Scientist: What surface does this binder cover on its target, the ribosomal-protein-alanine N-acetyltransferase from Actinomycetota?

Colleague: Mostly strands and their neighboring loops, plus part of a helix, with a mix of nonpolar and charged side chains. All structures and binding outcomes here are computed, not measured.

Scientist: The target sequence is: MTLEETGSKFRLMQEKDLAGVMEINDLVYKTTWSASFLRQQLRQKESRLNIVFELQEKILGHGALMKVVDEAHIISLAVHPSHHKTGIGSSLLTVLCQEAVKMGMKSMTLEVRASNDPAIKLYKKFGFAPVGFRTNYYSDTGEDALIMWIHDIDNPEFLTKIKTKKRIEGDL

The starting minibinder, 84 residues long, is: MLEKILELAKEYLKDKGVDEVKLYEELKVPDPNQISYQLLAINKEKKESLQVDAIYFKKKNVVVFPKIQNGKGEREYHSDPIKV

Predicted starting complex, target first:
Amino acid sequence: MTLEETGSKFRLMQEKDLAGVMEINDLVYKTTWSASFLRQQLRQKESRLNIVFELQEKILGHGALMKVVDEAHIISLAVHPSHHKTGIGSSLLTVLCQEAVKMGMKSMTLEVRASNDPAIKLYKKFGFAPVGFRTNYYSDTGEDALIMWIHDIDNPEFLTKIKTKKRIEGDL
Amino acid sequence: MLEKILELAKEYLKDKGVDEVKLYEELKVPDPNQISYQLLAINKEKKESLQVDAIYFKKKNVVVFPKIQNGKGEREYHSDPIKV
């Protein structure tokens, strides 16, 4: 797998990782996905990519994308709070972008809480731009979602820019 | 086009007890070949609703309902295109 490195690794999520993923989600999100939902996502390998960052056998981050026609939707990106601002979030996003390009995607999109300034700054550094809001999108708080979008990711220059931006730490 | 997408959403969500689907909001995206909607799918008997994302891809004439969220914030992700 192209995602592995010695001592620390980005790799495909496996069922054994779900407890660690759920731990991160419980710390980061107010409403979280069940174990059964996460297992279902893992089994949809043709339309989903789920990755984790592991350090010394502990799951410290995860990310996921979904293929929608020729558009990759980021459906999760989370880092264990004990390791925020260490570059894990930026590295997860880099891998998701690289994999979206490998999948032949032409654009990427995501939703993020309008109040999540650290995530918004990270996405902007990668070239995502705000395109609008979904009002009252987050049912737990009534908060709006900021919709962010990037296209022309099938441009060869895109991956070069993403690799440079991997070294820019975000608050994730 | 919207009316047909509302009918497709209603049929797609029939097994969840949805009996009415309305446009909540249209999102204008930079890609001129797609239209993005936010739909409200209603179960009148239970007085419950779902927030439904819908993306119409003009060139392939398909719609996808990529995210469906209930009032508790629980989400389903779907990627299958539906011919319009």

With binder aspartate 53 to tyrosine and valine 62 to methionine, is binding tighter or looser?

Colleague: Far looser, by prediction, so the start remains our working design. Asp53 forms a salt bridge with target Arg134 and a hydrogen bond with target Tyr137, while Val62 only grazes the target. The variant cannot be placed reliably. Losing the charge pair is a plausible cause, though neither substitution is tested alone.

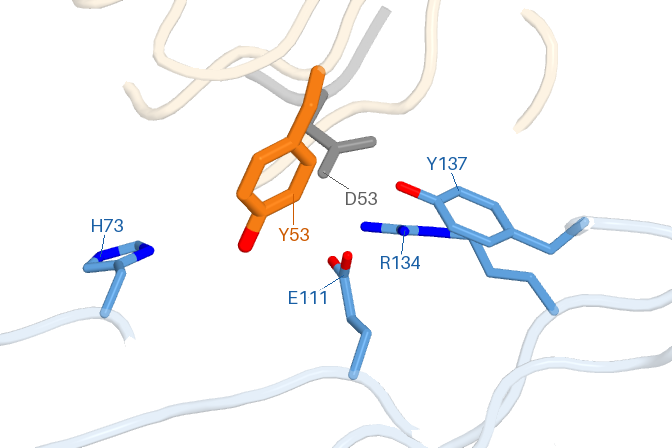
Binder aspartate 53 (gray) to tyrosine (orange), with target His73, Glu111, Arg134 and Tyr137 in blue. Throughout, dashed lines are the polar contacts of just the one model drawn; the discussion ignores those that don't recur across predictions.

Scientist: Are tyrosine 24 to phenylalanine and glutamate 74 to aspartate deleterious?

Colleague: No, they are predicted to be neutral, and are not kept. Phenylalanine lacks the hydroxyl that bonds to target Thr135, and binder position 74 has little contact to lose. Some hydrogen bonds elsewhere also disappear, so the contacts don't explain the level result.

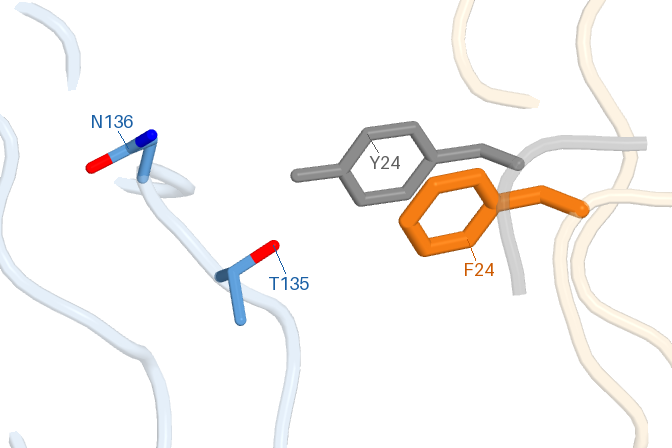
Tyrosine 24 to phenylalanine, beside target Thr135 and Asn136.

Scientist: Assume arginine 75 to glutamine and tyrosine 77 to aspartate. Does binding drop?

Colleague: Yes, it is predicted to drop sharply. Arg75 rests on target Tyr138, and Tyr77 lies against target Trp33, Phe37, Met66 and Ile75. No dependable binding arrangement emerges afterward. That nonpolar patch probably suits a ring much better than a small, charged side chain.

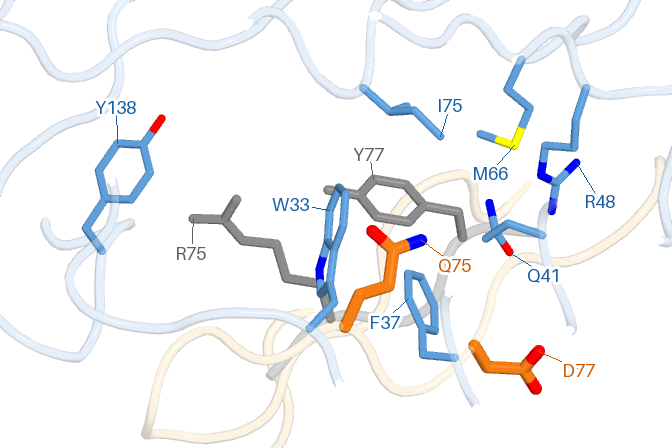
Tyrosine 77 to aspartate and arginine 75 to glutamine, overlaid on the earlier pose near target Phe37, Met66 and Tyr138.

Scientist: Can I order phenylalanine 57 to aspartate with arginine 75 to lysine without losing binding?

Colleague: No, expect a large loss. Phe57 covers target Val68 and Val69, and the variant has no convincing placement. Lysine preserves the charge at binder position 75, so I suspect the carboxylate facing those valines, which is costly to pull out of water.

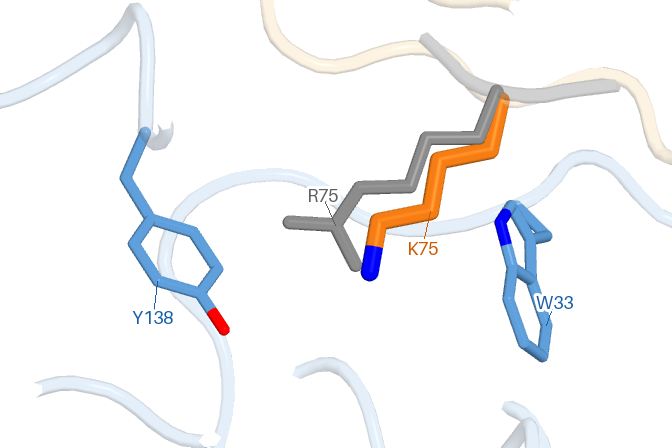
Arginine 75 to lysine, overlaid on the earlier pose near target Trp33 and Tyr138.

Scientist: Is glutamine 69 to methionine with arginine 75 to glutamate tighter or looser?

Colleague: Much looser in the prediction. Gln69 bonds to the backbone of target Tyr137, next to where Arg75 packs. Methionine cannot donate that hydrogen bond, and glutamate reverses a charge. Either could matter, but the variant's position is too uncertain to tell.

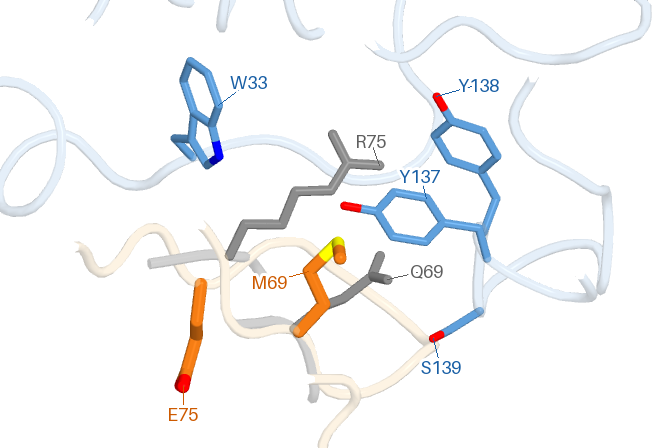
Glutamine 69 to methionine and arginine 75 to glutamate, overlaid on the earlier pose near target Tyr137 and Tyr138.

Scientist: Do proline 30 to tyrosine and lysine 67 to tyrosine harm binding?

Colleague: Yes, the predicted harm is large. Pro30 sits on target Val131 and Trp149, and Lys67 pairs with target Glu111. The variant docks differently, with Tyr30 along target Phe133 and Tyr67 against target Trp33. These new contacts apparently don't compensate for the old.

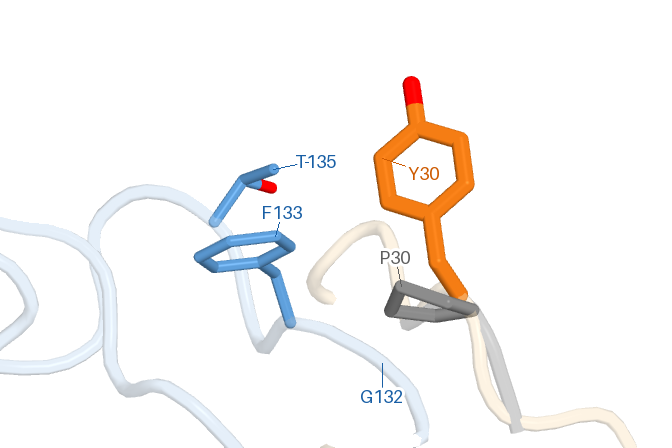
Proline 30 to tyrosine near target Gly132, Phe133 and Thr135, with the old binder overlaid on the new pose.

Scientist: Suppose proline 30 to alanine and glutamine 69 to leucine. Does binding fall?

Colleague: Yes, modelled binding falls steeply. The binder again shifts: Ala30 bonds backbone to backbone with target Phe133, while Leu69 merely brushes target Thr31 and Ser139. Proline's rigidity or glutamine's hydrogen bond may help hold the original arrangement.

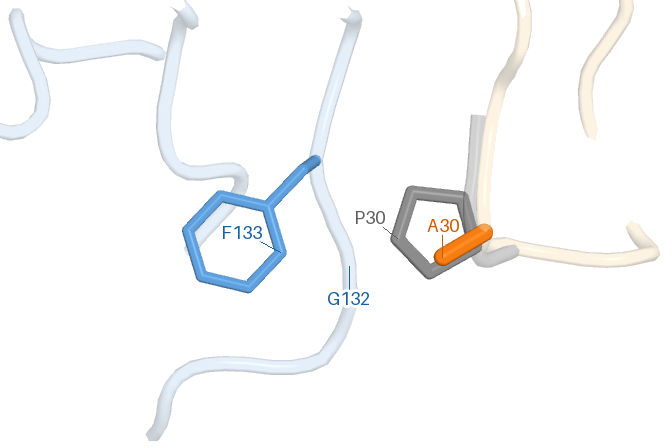
Proline 30 to alanine near target Gly132 and Phe133, with the old binder overlaid on the new pose.

Scientist: Can I safely order glutamine 38 to isoleucine with serine 79 to proline?

Colleague: Yes, binding is predicted to improve, and this becomes the working design. Ile38 packs against target Arg134 where glutamine hydrogen-bonded. Pro79 gives up serine's hydrogen bonds and rests on target Ser47 and Met66. Elsewhere, binder Lys28 gains a backbone bond to target Val131, and binder Val29 packs there too. Better packing may outweigh the lost polar contacts, but neither substitution can take sole credit.

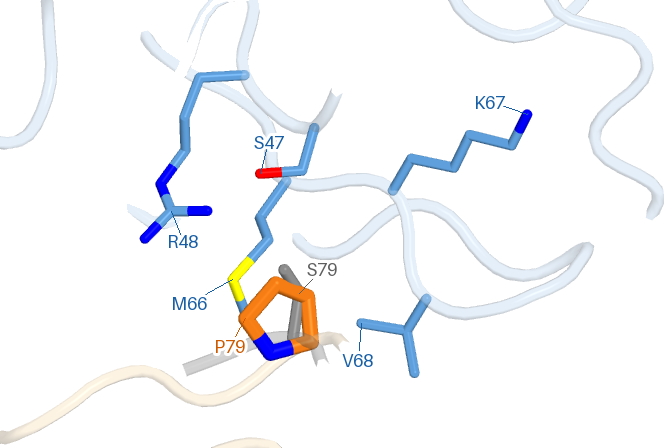
Serine 79 to proline, beside target Ser47, Arg48 and Met66.

Scientist: Against that design, is aspartate 31 to leucine with glutamine 51 to histidine tighter or looser?

Colleague: Far looser, as computed. Leu31 lies on target Trp149 just as aspartate does, and His51 loses only glancing contacts. The damage may be indirect, since binder Lys28 and Val29 let go of target Val131, and binder Tyr24 loses its bond to target Thr135.

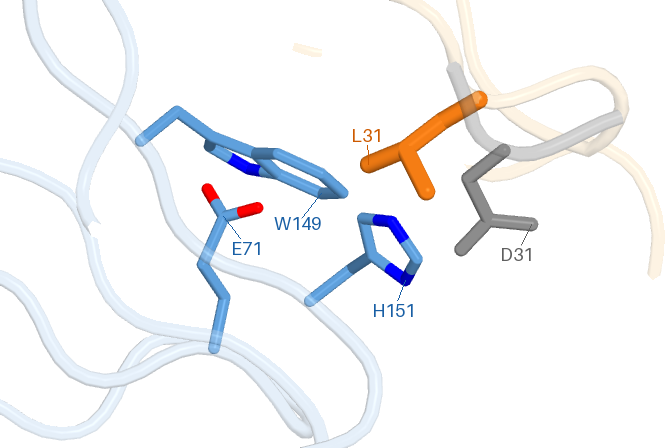
Aspartate 31 to leucine, beside target Glu71, Trp149 and His151.

Scientist: Is valine 29 to leucine with isoleucine 38 to methionine deleterious?

Colleague: Yes, predicted binding is weaker, though less drastically. Met38 adds packing on target Tyr137, but Leu29 loses target Trp149, and binder Lys28 loses its backbone bond. The larger leucine may fit this loop poorly.

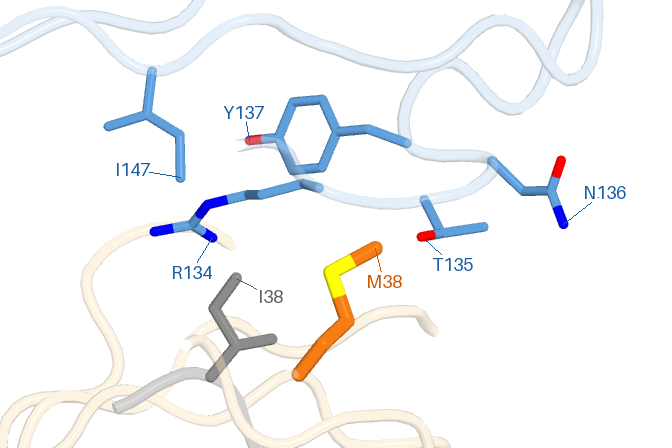
Isoleucine 38 to methionine, beside target Arg134 and Tyr137.

Scientist: Assume lysine 28 to leucine and aspartate 53 to glutamate. Is a drop predicted?

Colleague: Yes, a large one. The original residues supply the backbone bond to target Val131 and the salt bridge to target Arg134, and the variant finds no trustworthy fit. Glutamate keeps the charge, but its extra length could be awkward near the negative target Glu111. Leu28 could equally disturb the loop.

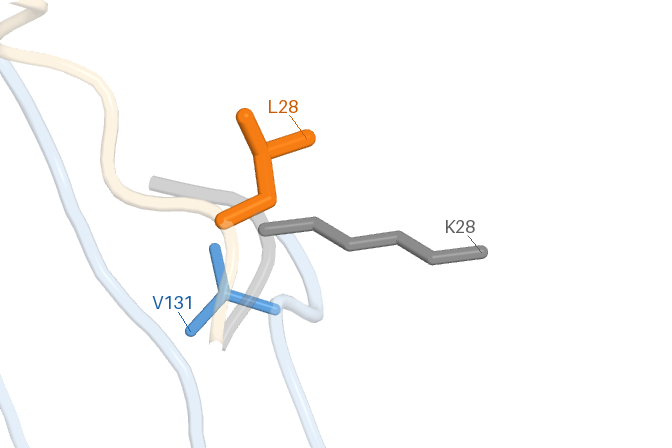
Lysine 28 to leucine, overlaid on the earlier pose near target Val131.

Scientist: Can I order glutamine 34 to lysine with glutamine 69 to asparagine without worry?

Colleague: Yes, binding is expected to hold steady, so the working design stays. Gln34's hydrogen bond to target Glu71 gives way to salt bridges with target Asp70 and Glu71, while Asn69 keeps the bond to the target's Tyr137 backbone. The new charge pairs may only repay the cost of shedding water.

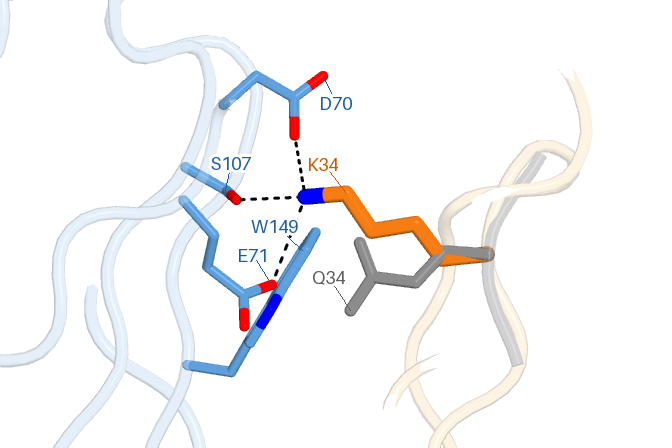
Glutamine 34 to lysine, beside target Asp70, Glu71 and Ser107.

Scientist: Is aspartate 31 to asparagine with arginine 75 to lysine tighter or looser?

Colleague: Neither; predicted affinity is about the same, and the pair is not adopted. Asn31 still leans on target Trp149. Lys75 loses arginine's packing and hydrogen bond with target Tyr137, suggesting those contacts are dispensable here.

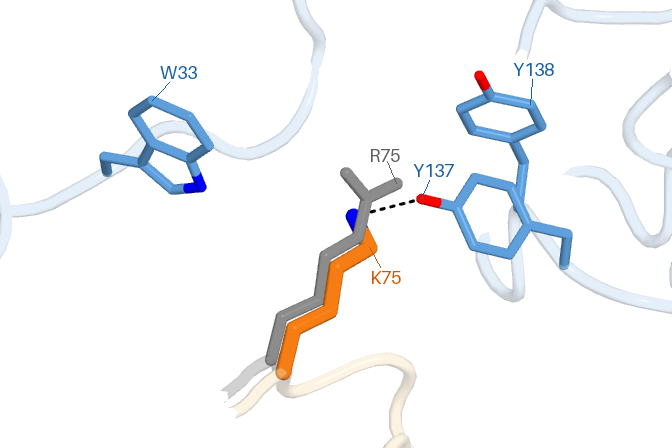
Arginine 75 to lysine, beside target Trp33, Tyr137 and Tyr138.

Scientist: Is arginine 75 to lysine deleterious alongside valine 29 to alanine?

Colleague: Yes, severely so in the prediction. Ala29 no longer reaches target Val131 or Trp149, binder Lys28 loses its backbone bond, and Lys75 makes only faint contacts. Since that lysine is tolerated in the previous step, shrinking Val29 is the likelier cause.

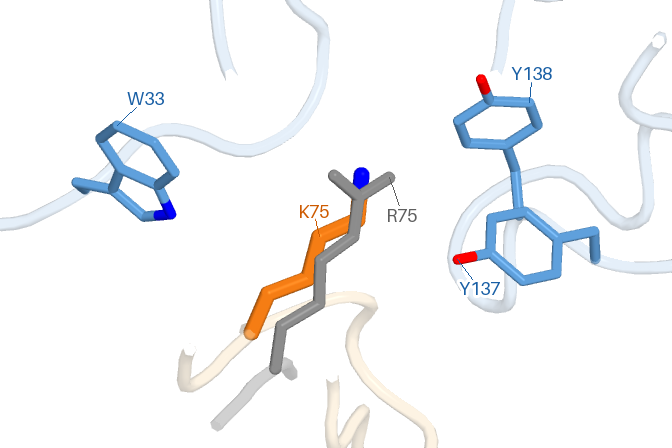
Arginine 75 to lysine, with target Trp33, Tyr137 and Tyr138 nearby.

Scientist: Suppose lysine 28 to valine and tyrosine 77 to glycine. Does binding drop?

Colleague: Yes, computed binding drops heavily. Glycine removes the ring covering target Phe37, Met66 and Ile75, while a branched valine might distort the backbone that meets target Val131. With no reliable structure for the complex, both remain guesses.

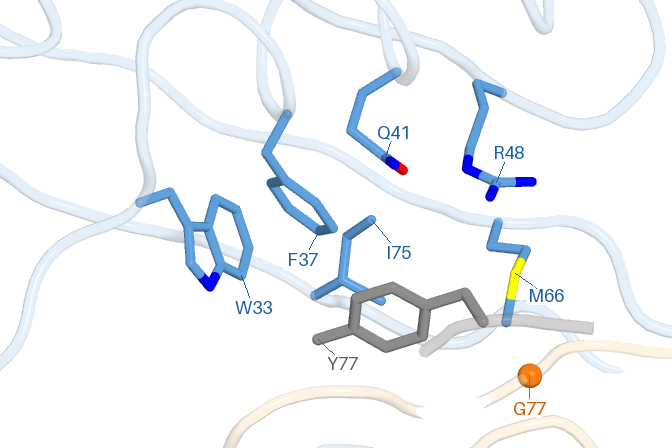
Tyrosine 77 to glycine, overlaid on the earlier pose near target Phe37, Met66 and Ile75.

Scientist: Can I order glutamate 25 to glutamine with serine 49 to threonine and keep binding?

Colleague: Yes, predicted binding improves, and both join the working design. Glu25 only skims target Gly132 and Phe133, whereas Gln25 hydrogen-bonds to the latter's backbone. An amide can donate a hydrogen bond where a carboxylate cannot, which may explain the gain. Binder position 49 makes no steady contact either way, though it could help indirectly.

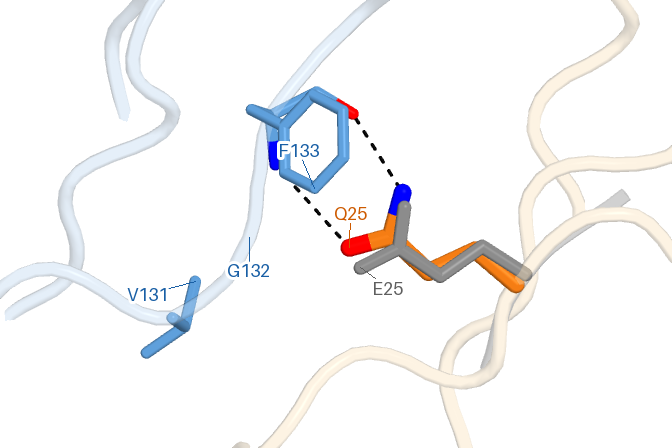
Glutamate 25 to glutamine, beside target Val131, Gly132 and Phe133.

Scientist: Is lysine 28 to methionine with tyrosine 77 to methionine tighter or looser?

Colleague: Far looser, by prediction. The variant cannot be docked with confidence, leaving the backbone bond to target Val131 and the packing around target Phe37 in doubt. A flexible nonpolar chain may be no replacement for a ring, although Met28 could also be responsible.

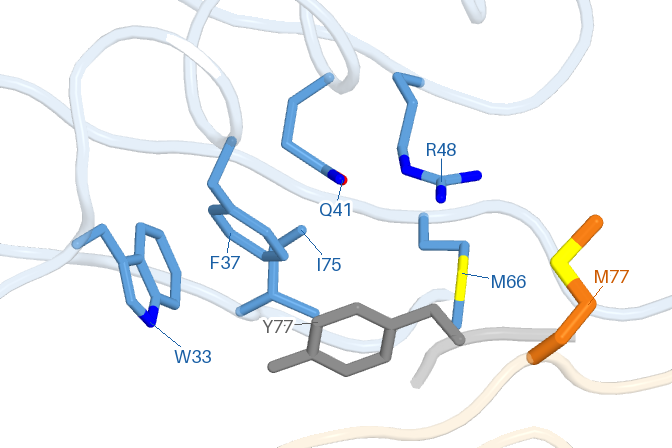
Tyrosine 77 to methionine, overlaid on the earlier pose near target Phe37, Met66 and Ile75.

Scientist: Which design comes out best overall?

Colleague: The one carrying glutamate 25 to glutamine, glutamine 38 to isoleucine, serine 49 to threonine and serine 79 to proline. It is predicted to bind far better than the start, with a confidently modelled interface.

Its sequence is: MLEKILELAKEYLKDKGVDEVKLYQELKVPDPNQISYILLAINKEKKETLQVDAIYFKKKNVVVFPKIQNGKGEREYHPDPIKV

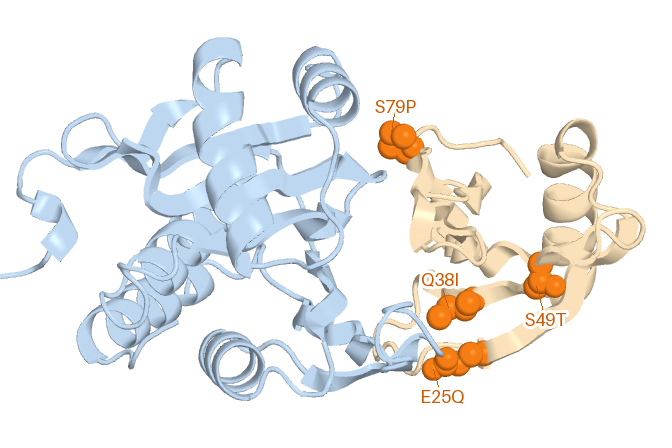
The final complex, with the target pale blue, the binder pale orange and the substituted side chains as orange spheres.

Scientist: So what does this target want from a binder?

Colleague: The predictions favor aromatic cover on its nonpolar patches: binder Tyr77 on target Phe37, Met66 and Ile75, and binder Phe57 on target Val68 and Val69. They favor a snug binder loop, with Val29 and Pro30 on target Trp149 and Lys28's backbone bonded to target Val131. Binder Asp53 and Lys67 supply opposite charges for target Arg134 and Glu111. Amides at binder positions 25 and 69 can reach the target's backbone, while binder Ile38 and Pro79 provide compact packing.

They argue against removing those rings, resizing Val29, or replacing Lys28, Pro30, Asp53 or Lys67 in the binder, and extra salt bridges bring no evident gain. Because the substitutions come in pairs, each single-position preference remains an inference.